# Side-chain swaps in a nanobody against a tRNA(Ile)-lysidine synthase domain protein

The target was a tRNA(Ile)-lysidine synthase substrate-binding domain-containing protein from Cellulomonadaceae.

Target sequence: MVVDVRVLAGALDAVRRRALRLAAVQAGCPAGSLHRVHVLALDALVVDWHGQGPVDLPGGVAARRACGRLFLGPAGPEHDGRQER

Starting nanobody, numbered sequentially along the chain: EVQLVESGGGLVQTGGSLRLSCTASGSNANLKYMGWYRQVPGTQYELVAGINIGGTTVYEDSVKGRFTISRDNAKNTLYLQMNSLKPEDTGMYYCAGISPSARRWSWGQGTQVTVSS

The predicted pose of the binder on its target:
């Protein structure tokens, strides 16, 4: 899942964080496991970017930033369509 | 359920080109988010490129300018055009995608790309 950082960076914090949470769920994160710490780590990729590495999310999902865009998707095939565990 | 089948891998020389294809079939084959991953021996899986159904793309820094991800929604097919190939691009390339209704990613079997010096 690809997200344009410029679109998000112009939004109010609450709107941006809600959009990032929805994006993570759409990318395969279990909603019940996705907490504020995960959303804030995602948000740092948008509003506090320092070249940091990928953010690990629940459900074997990772988020990374490249060239002003985020990608949210699996870390690898070992998380291919299965539930956590 | 969606099935993904990759093709187009092979052996090429440094500086060569390959075009990978990934065809989605089965129920709900109109995948909303897709990407190409690779695994180089001795490393973790690496995102190569990602694409949304609307065409917005992202590239891993080491392939940007050399690789182009695209999709043909009418054919349910994802492509990766790989130009100016290097030995470092050697690995197993996987297609991955997620449907609007599913909460999990589907993966292809992988296609081997080998770049000789």
């Amino acid at each position: 899942m690809v997200v344009d950082v410029r679109v998000l960076a112009g939004a109010l914090d609450a709107v941006r964080r809600r959009a990032l949470r929805l994006a993570a769920v759409q990318a395969g994160c279990p909603a019940g496991s996705l907490h504020r710490v995960h959303v804030l780590a995602l948000d740092a990729l948008v509003v506090d970017w320092h070249g940091q590495g990928p953010v690990d999310l629940p459900g074997g999902v990772a988020a990374r930033r490249a060239c002003g865009r985020l990608f949210l998707g699996p870390a690898g095939p070992e998380h291919d369509g299965r539930q956590e565990r | 359920e969606v099935q993904l089948v990759e093709s187009g891998g092979g052996l090429v020389q440094t500086g060569g080109s390959l075009r990978l294809s990934c065809t989605a079939s089965g129920s709900n084959a109109n995948l909303k988010y897709m990407g190409w991953y690779r695994q180089v021996p001795g490393t973790q899986y690496e995102l190569v490129a990602g694409i949304n159904i609307g065409g917005t793309t992202v590239y891993e820094d080491s392939v940007k300018g050399r690789f182009t991800i695209s999709r043909d929604n009418a054919k349910n097919t994802l492509y990766l055009q790989m130009n100016s190939l290097k030995p470092e691009d050697t690995g197993m390339y996987y297609c991955a995608g997620i449907s609007p209704s599913a909460r999990r990613w589907s993966w292809g079997q992988g296609t081997q790309v080998t770049v000789s010096s």

All structures and effects reported here were computed, and none was confirmed by experiment.

## T57→N

In the binder's CDR2, T57 formed a hydrogen bond through its backbone to the target's R69. With asparagine in its place, predicted affinity increased. N57 kept the backbone bond and also engaged R69 through its side chain, probably because the amide reached an arginine that the shorter threonine could not. This variant became the parent sequence.

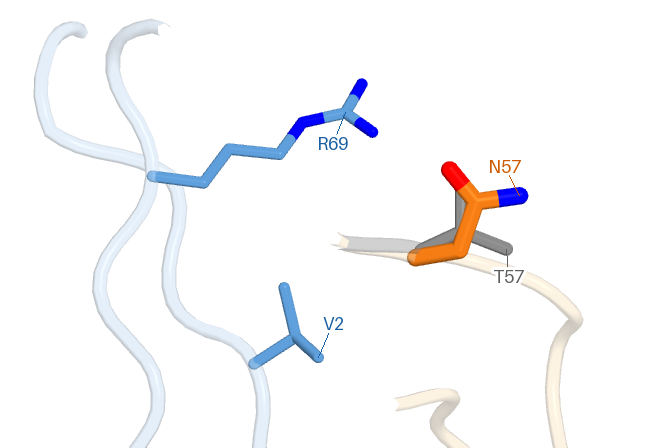
T57→N near the target's V2 and R69, with the old side chain in gray, the new one in orange and target residues in blue. Only one of the repeated predictions is pictured each time, with dashes for its possible hydrogen bonds; the discussion ignores those that don't recur across predictions.

## R104→S

R104, in CDR3, had no stable contact with the target in the parent sequence. Swapping it for serine left predicted affinity essentially unchanged. S104 made no lasting contact either, so the long, charged side chain appeared to contribute little. The swap was not retained.

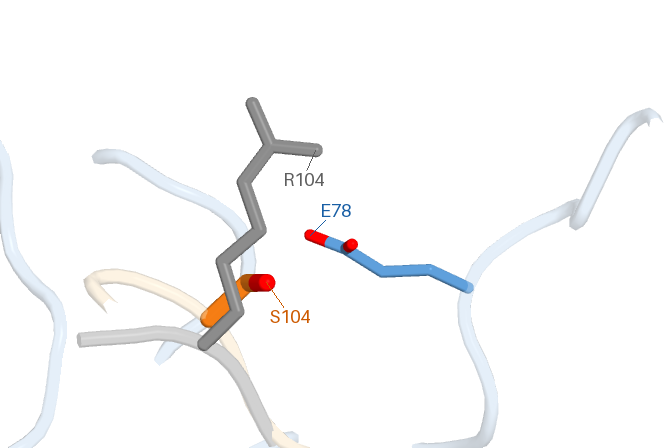
R104→S, shown with the target's E78.

## Y33→A

The CDR1 residue Y33 rested against the target's M1. Reducing it to alanine produced a predicted gain. A33 still touched M1, and new contacts appeared elsewhere: the binder's K32 met M1 and hydrogen-bonded to the backbone of the target's Q26, while the binder's W105 reached the target's F71. The bulky ring may have been holding these surfaces apart. A33 was carried into the parent sequence.

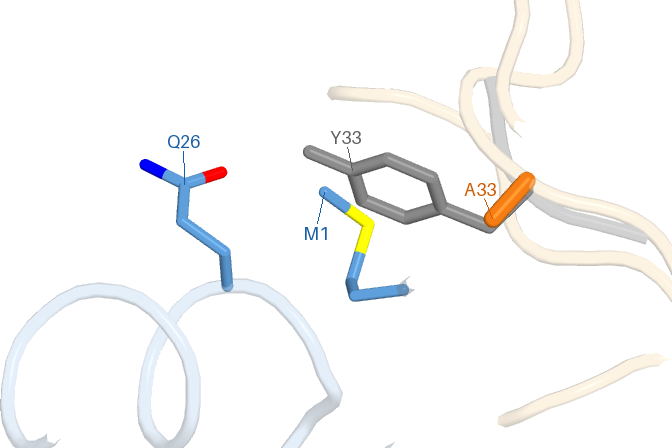
Y33→A with the target's M1 and Q26.

## R103→V

R103 of CDR3 only grazed the target's G28. The predicted effect of valine here was neutral. V103 remained just as marginal to G28, suggesting that neither charge nor length mattered much at this edge of the interface. The parent sequence kept R103.

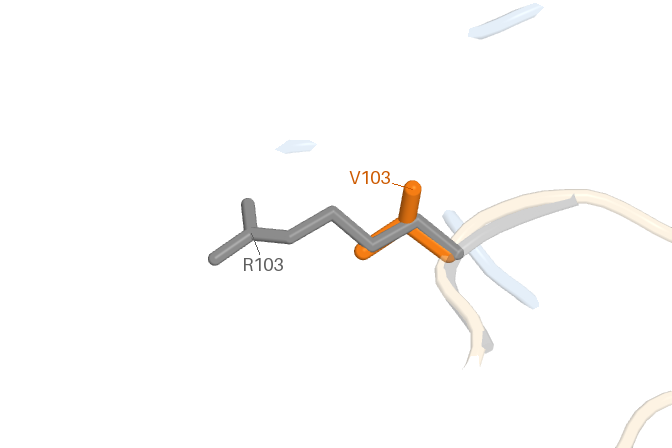
R103→V, with no target residue near enough to be drawn.

## N52→S

In CDR2, N52 lay against the target's V2 and hydrogen-bonded to its backbone. When it was shortened to serine, predicted affinity fell sharply. S52 nevertheless preserved both interactions, so the contacts alone did not explain the loss; a hydroxyl may have made the bond with poorer geometry than the amide. N52 stayed.

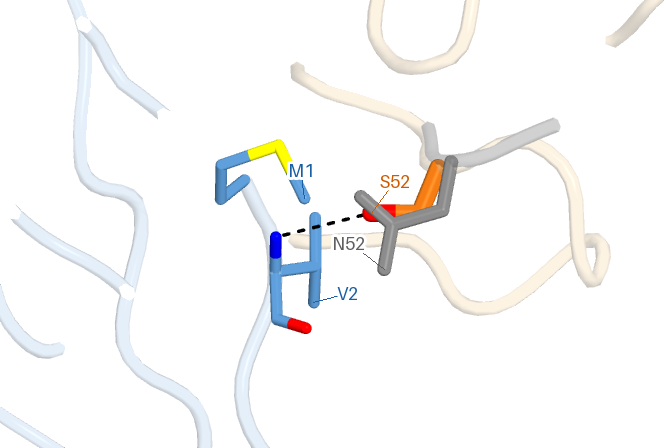
N52→S beside the target's M1 and V2.

## N57→D

The binder's N57 bonded to the target's R69 through both backbone and side chain. Aspartate, similar in shape but negatively charged, made little difference to predicted affinity. D57 kept the backbone bond and formed a salt bridge with R69, and the binder's K32 gained contact with the target's Q26. A charged pair pays more to shed water than a neutral one, which may have offset the added attraction. Asparagine was retained.

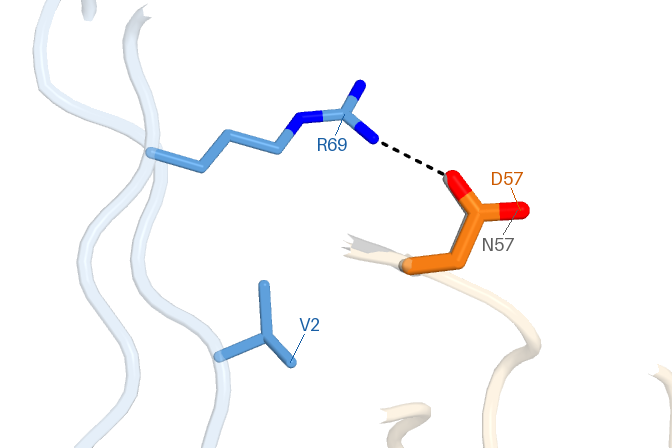
N57→D with the target's V2 and R69.

## W105→M

W105, in CDR3, covered the target's F71, G73 and P74 and hydrogen-bonded to the backbone of its A27. Swapping it for methionine caused a large predicted loss. The variant could not be placed reliably on the target, leaving no new contacts to interpret. Methionine is hydrophobic but offers neither the broad, rigid face of the indole nor its hydrogen-bond donor, and either could have been needed. W105 was kept.

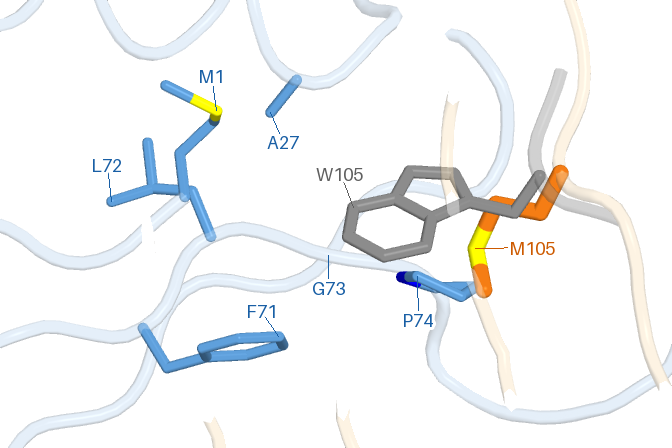
W105→M, laid onto the parent's pose, with the target's M1, A27, F71, L72, G73 and P74.

## N52→G

This variant removed the side chain of the binder's N52, which touched the target's V2 and bonded to its backbone. The modelled interface deteriorated greatly. G52 lost the hydrogen bond and scarcely reached V2, and the binder's V58 also lost contact with that residue. Asparagine seemed to help seat CDR2 against this target strand, and it remained in the parent sequence.

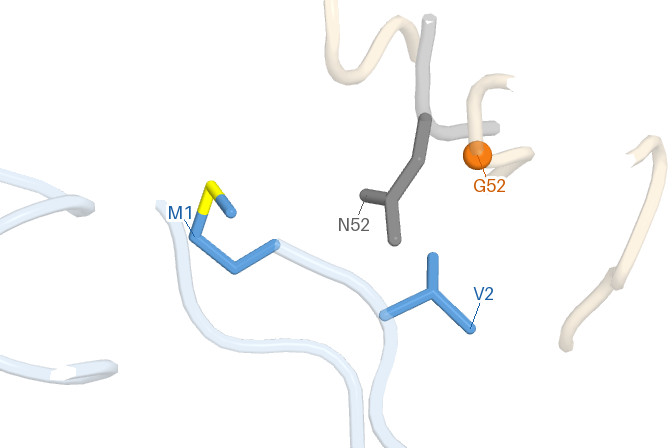
N52→G near the target's M1 and V2.

## G50→S

G50 of CDR2 made only glancing contact with the target's V2 and F71. Serine at this position had a strongly negative predicted effect. No dependable binding arrangement emerged, so the cause was uncertain, although even a small side chain might have intruded on space needed for close approach. Glycine was retained.

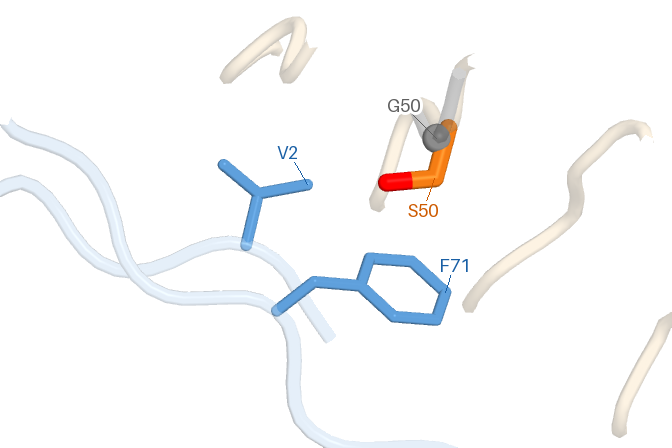
G50→S, laid onto the parent's pose, with the target's V2 and F71.

## N57→F

Phenylalanine next replaced the binder's N57, whose backbone and amide both bonded to the target's R69. Predicted affinity decreased. F57 preserved only the backbone bond, and its ring found no compensating contact. Together with the asparagine and aspartate results, this suggested a preference for an oxygen-bearing side chain able to reach the arginine. The swap was discarded.

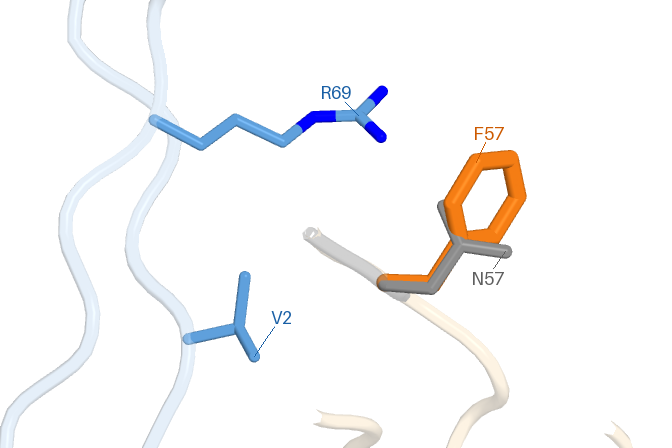
N57→F with the target's V2 and R69.

## V58→T

In CDR2, V58 sat against the target's V2, A66, R69 and F71. Threonine, close to valine in size, left the modelled interface about as favorable as before. T58 still touched V2, R69 and F71, but met A66 through a hydrogen bond to its backbone. The new bond may simply have balanced the loss of nonpolar surface. The parent sequence was unchanged.

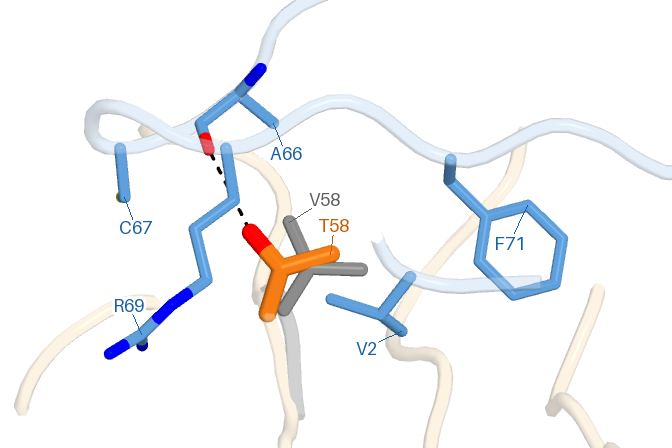
V58→T among the target's V2, A66, C67, R69 and F71.

## V58→L

The binder's V58, bordered by the target's V2, A66, R69 and F71, was then enlarged to leucine. Predicted affinity held roughly steady. L58 kept those contacts and extended to the target's L70, while the binder's W105 lost its contact with the target's F71. These changes may have cancelled, and leucine was not adopted.

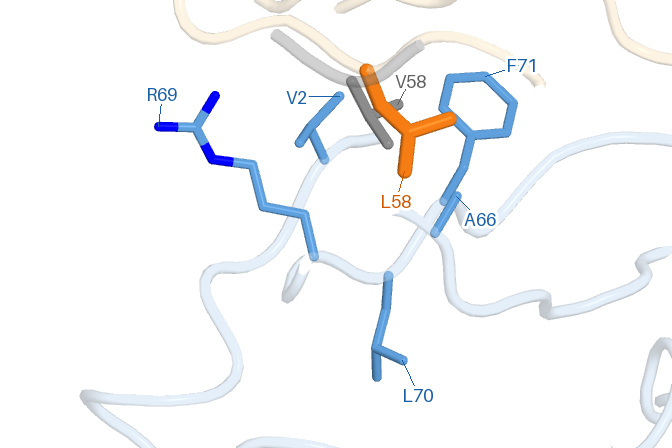
V58→L among the target's V2, A66, R69, L70 and F71.

## V58→Y

Tyrosine put an aromatic ring where the binder's V58 had met the target's V2, A66, R69 and F71. Predicted affinity rose. Y58 retained these neighbors and spread onto the target's R64, R65 and L70, and the binder's K32 gained contact with the target's Q26. The flat ring probably covered more of the strand surface than the smaller side chains could, and aromatic rings are also good partners for arginine. This variant became the parent sequence.

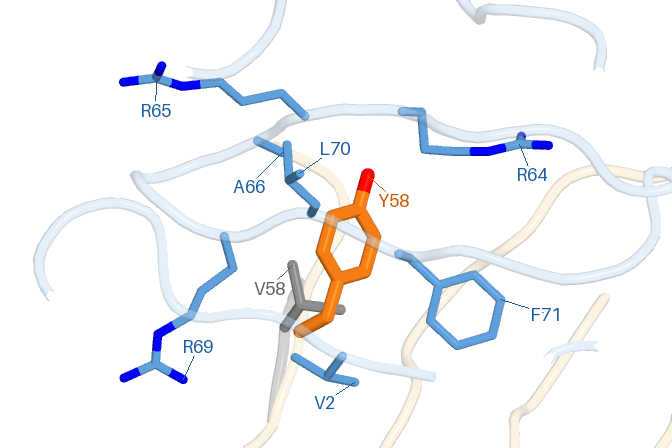
V58→Y with the target's V2, R64, R65, A66, R69, L70 and F71.

## N52→Q

Glutamine lengthened the binder's N52, the partner of the target's V2 and its backbone, while preserving the amide. The result was a large predicted loss. Q52 kept both interactions and also touched the target's M1, and the binder's T56 gained a hydrogen bond to the target's R69. However, the binder's K32 lost both its contact and its hydrogen bond with the target's Q26. The extra length may have shifted the binder; with the serine and glycine results, this pointed to a need for asparagine's particular reach. N52 was kept.

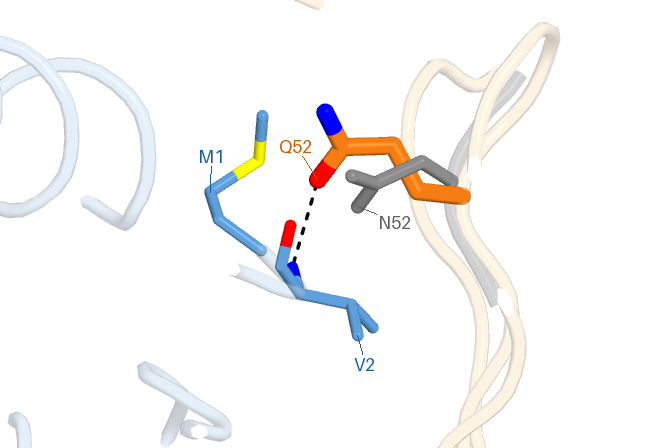
N52→Q beside the target's M1 and V2.

## R104→S revisited

In the current parent sequence, the binder's R104 formed a salt bridge with the target's E78. Swapping it for serine had no appreciable predicted effect. S104 held no stable target contact, so the bridge appeared dispensable, perhaps because it joined flexible, solvent-exposed loops. The parent sequence retained arginine.

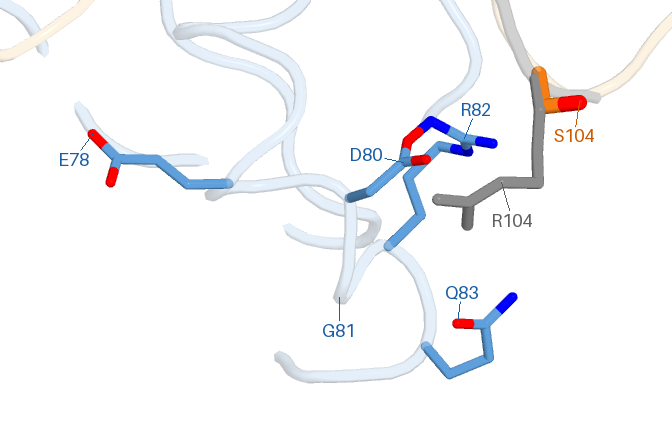
R104→S with the target's E78, D80, G81, R82 and Q83.

## Y58→D

The binder's Y58 spanned the target's V2, R64, R65, A66, R69, L70 and F71. With aspartate there, predicted affinity decreased steeply. The variant had no trustworthy placement on the target. Despite the nearby arginines, a carboxylate was probably costly to bury beside V2 and F71, where the uncharged valine, threonine and leucine had all been tolerated. Y58 stayed.

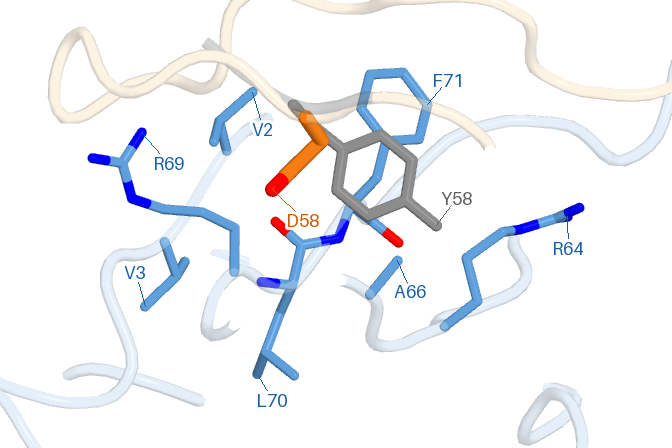
Y58→D, laid onto the parent's pose, with the target's V2, V3, R64, A66, R69, L70 and F71.

## G50→L

Leucine was introduced at the binder's G50, which lay at the limit of contact with the target's V2 and F71. The modelled interface deteriorated severely. L50 did touch the target's M1, V2 and F71, but the binder's K32 lost its hold on the target's Q26, and the framework residue L47 parted from the target's R64. The side chain seemed to act as a wedge, making local contacts at the expense of the wider fit. It was not carried forward.

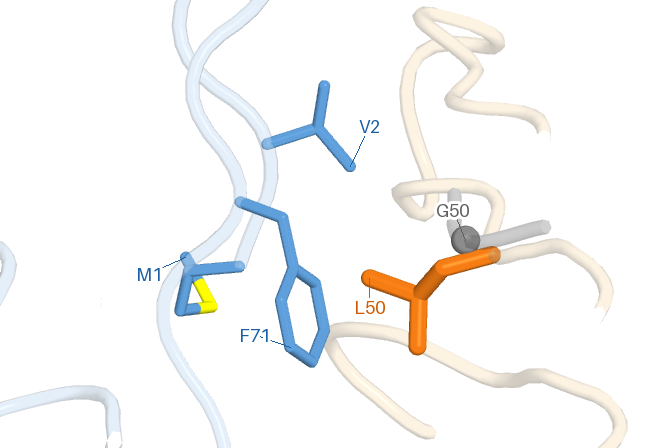
G50→L with the target's M1, V2 and F71.

## A33→V

The binder's A33 touched the target's M1. Enlarging it to valine left predicted affinity at about the same level. V33 likewise touched M1 and added no new partner, suggesting room for a small branched side chain but no benefit from it. Alanine remained.

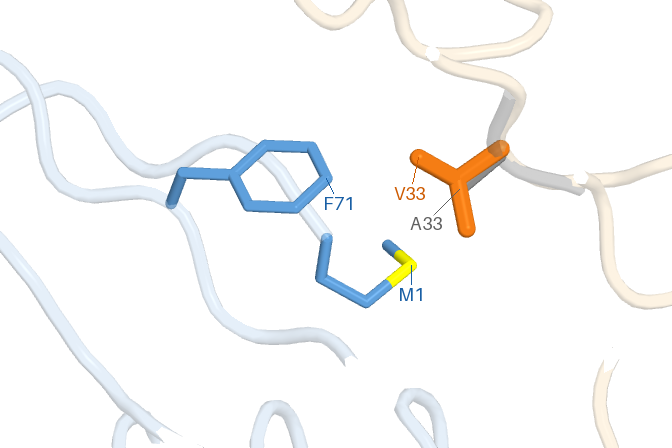
A33→V near the target's M1 and F71.

## G50→S revisited

With Y58 now in the parent sequence, serine again replaced the binder's G50, which still just brushed the target's V2 and F71. Predicted affinity fell heavily. S50 made no persistent target contact, and the binder's L47 lost the target's R64, as it had with leucine. Since both a small polar and a larger nonpolar side chain were unfavorable, the position probably required glycine's compactness or backbone freedom. G50 was kept.

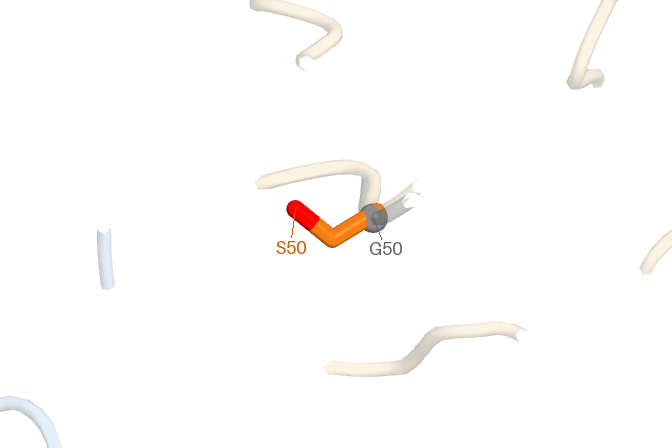
G50→S, with the parent binder laid onto the variant's pose and no target residue near enough to be drawn.

## The resulting design

The best design combined Y33→A, T57→N and V58→Y. Its predicted affinity was far higher than that of the starting nanobody, and its interface was modelled with confidence.

Final sequence: EVQLVESGGGLVQTGGSLRLSCTASGSNANLKAMGWYRQVPGTQYELVAGINIGGTNYYEDSVKGRFTISRDNAKNTLYLQMNSLKPEDTGMYYCAGISPSARRWSWGQGTQVTVSS

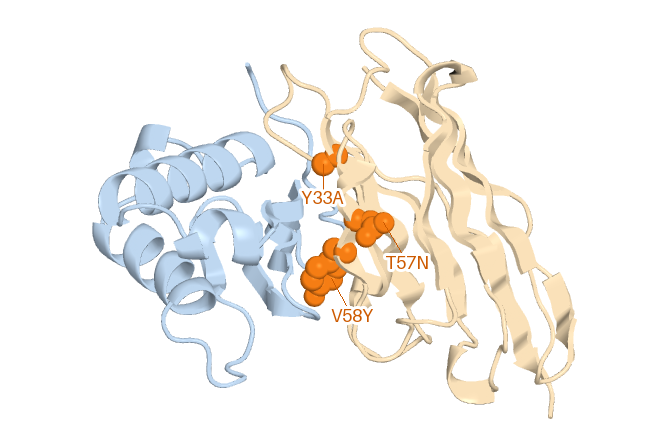
The final complex, with the target in pale blue, the binder in pale orange and side chains that differ from the start as orange spheres.

## What the predictions favored at this site

The predictions favored a close fit of CDR2 against the target strands bearing V2, R69 and F71. Binder position 58 was best served by tyrosine, which covered this surface and reached the target's R64 and R65. Position 57 suited asparagine or aspartate as a partner for the target's R69. Position 52 called for asparagine, bonded to the backbone of the target's V2, and position 50 for glycine.

In CDR3, tryptophan was favored at 105, lying over the target's F71, G73 and P74 and bonding to the backbone of its A27. In CDR1, a small residue at 33, alanine or valine, was preferred beside the target's M1; with alanine, the binder's K32 reached the target's Q26. The framework residues Y37, Y45 and W107 met the target's stretch from P74 to P77, and L47 met its R64 and F71, but these were never varied. Binder positions 103 and 104 tolerated the loss of their arginines.

The predictions argued against adding a side chain at binder position 50, shortening or lengthening N52, and replacing W105 with methionine. They also disfavored aromatic rings at 33 and 57 and a negative charge at 58. New local contacts were no guarantee of a predicted gain, particularly when they came at the cost of contacts elsewhere in the interface.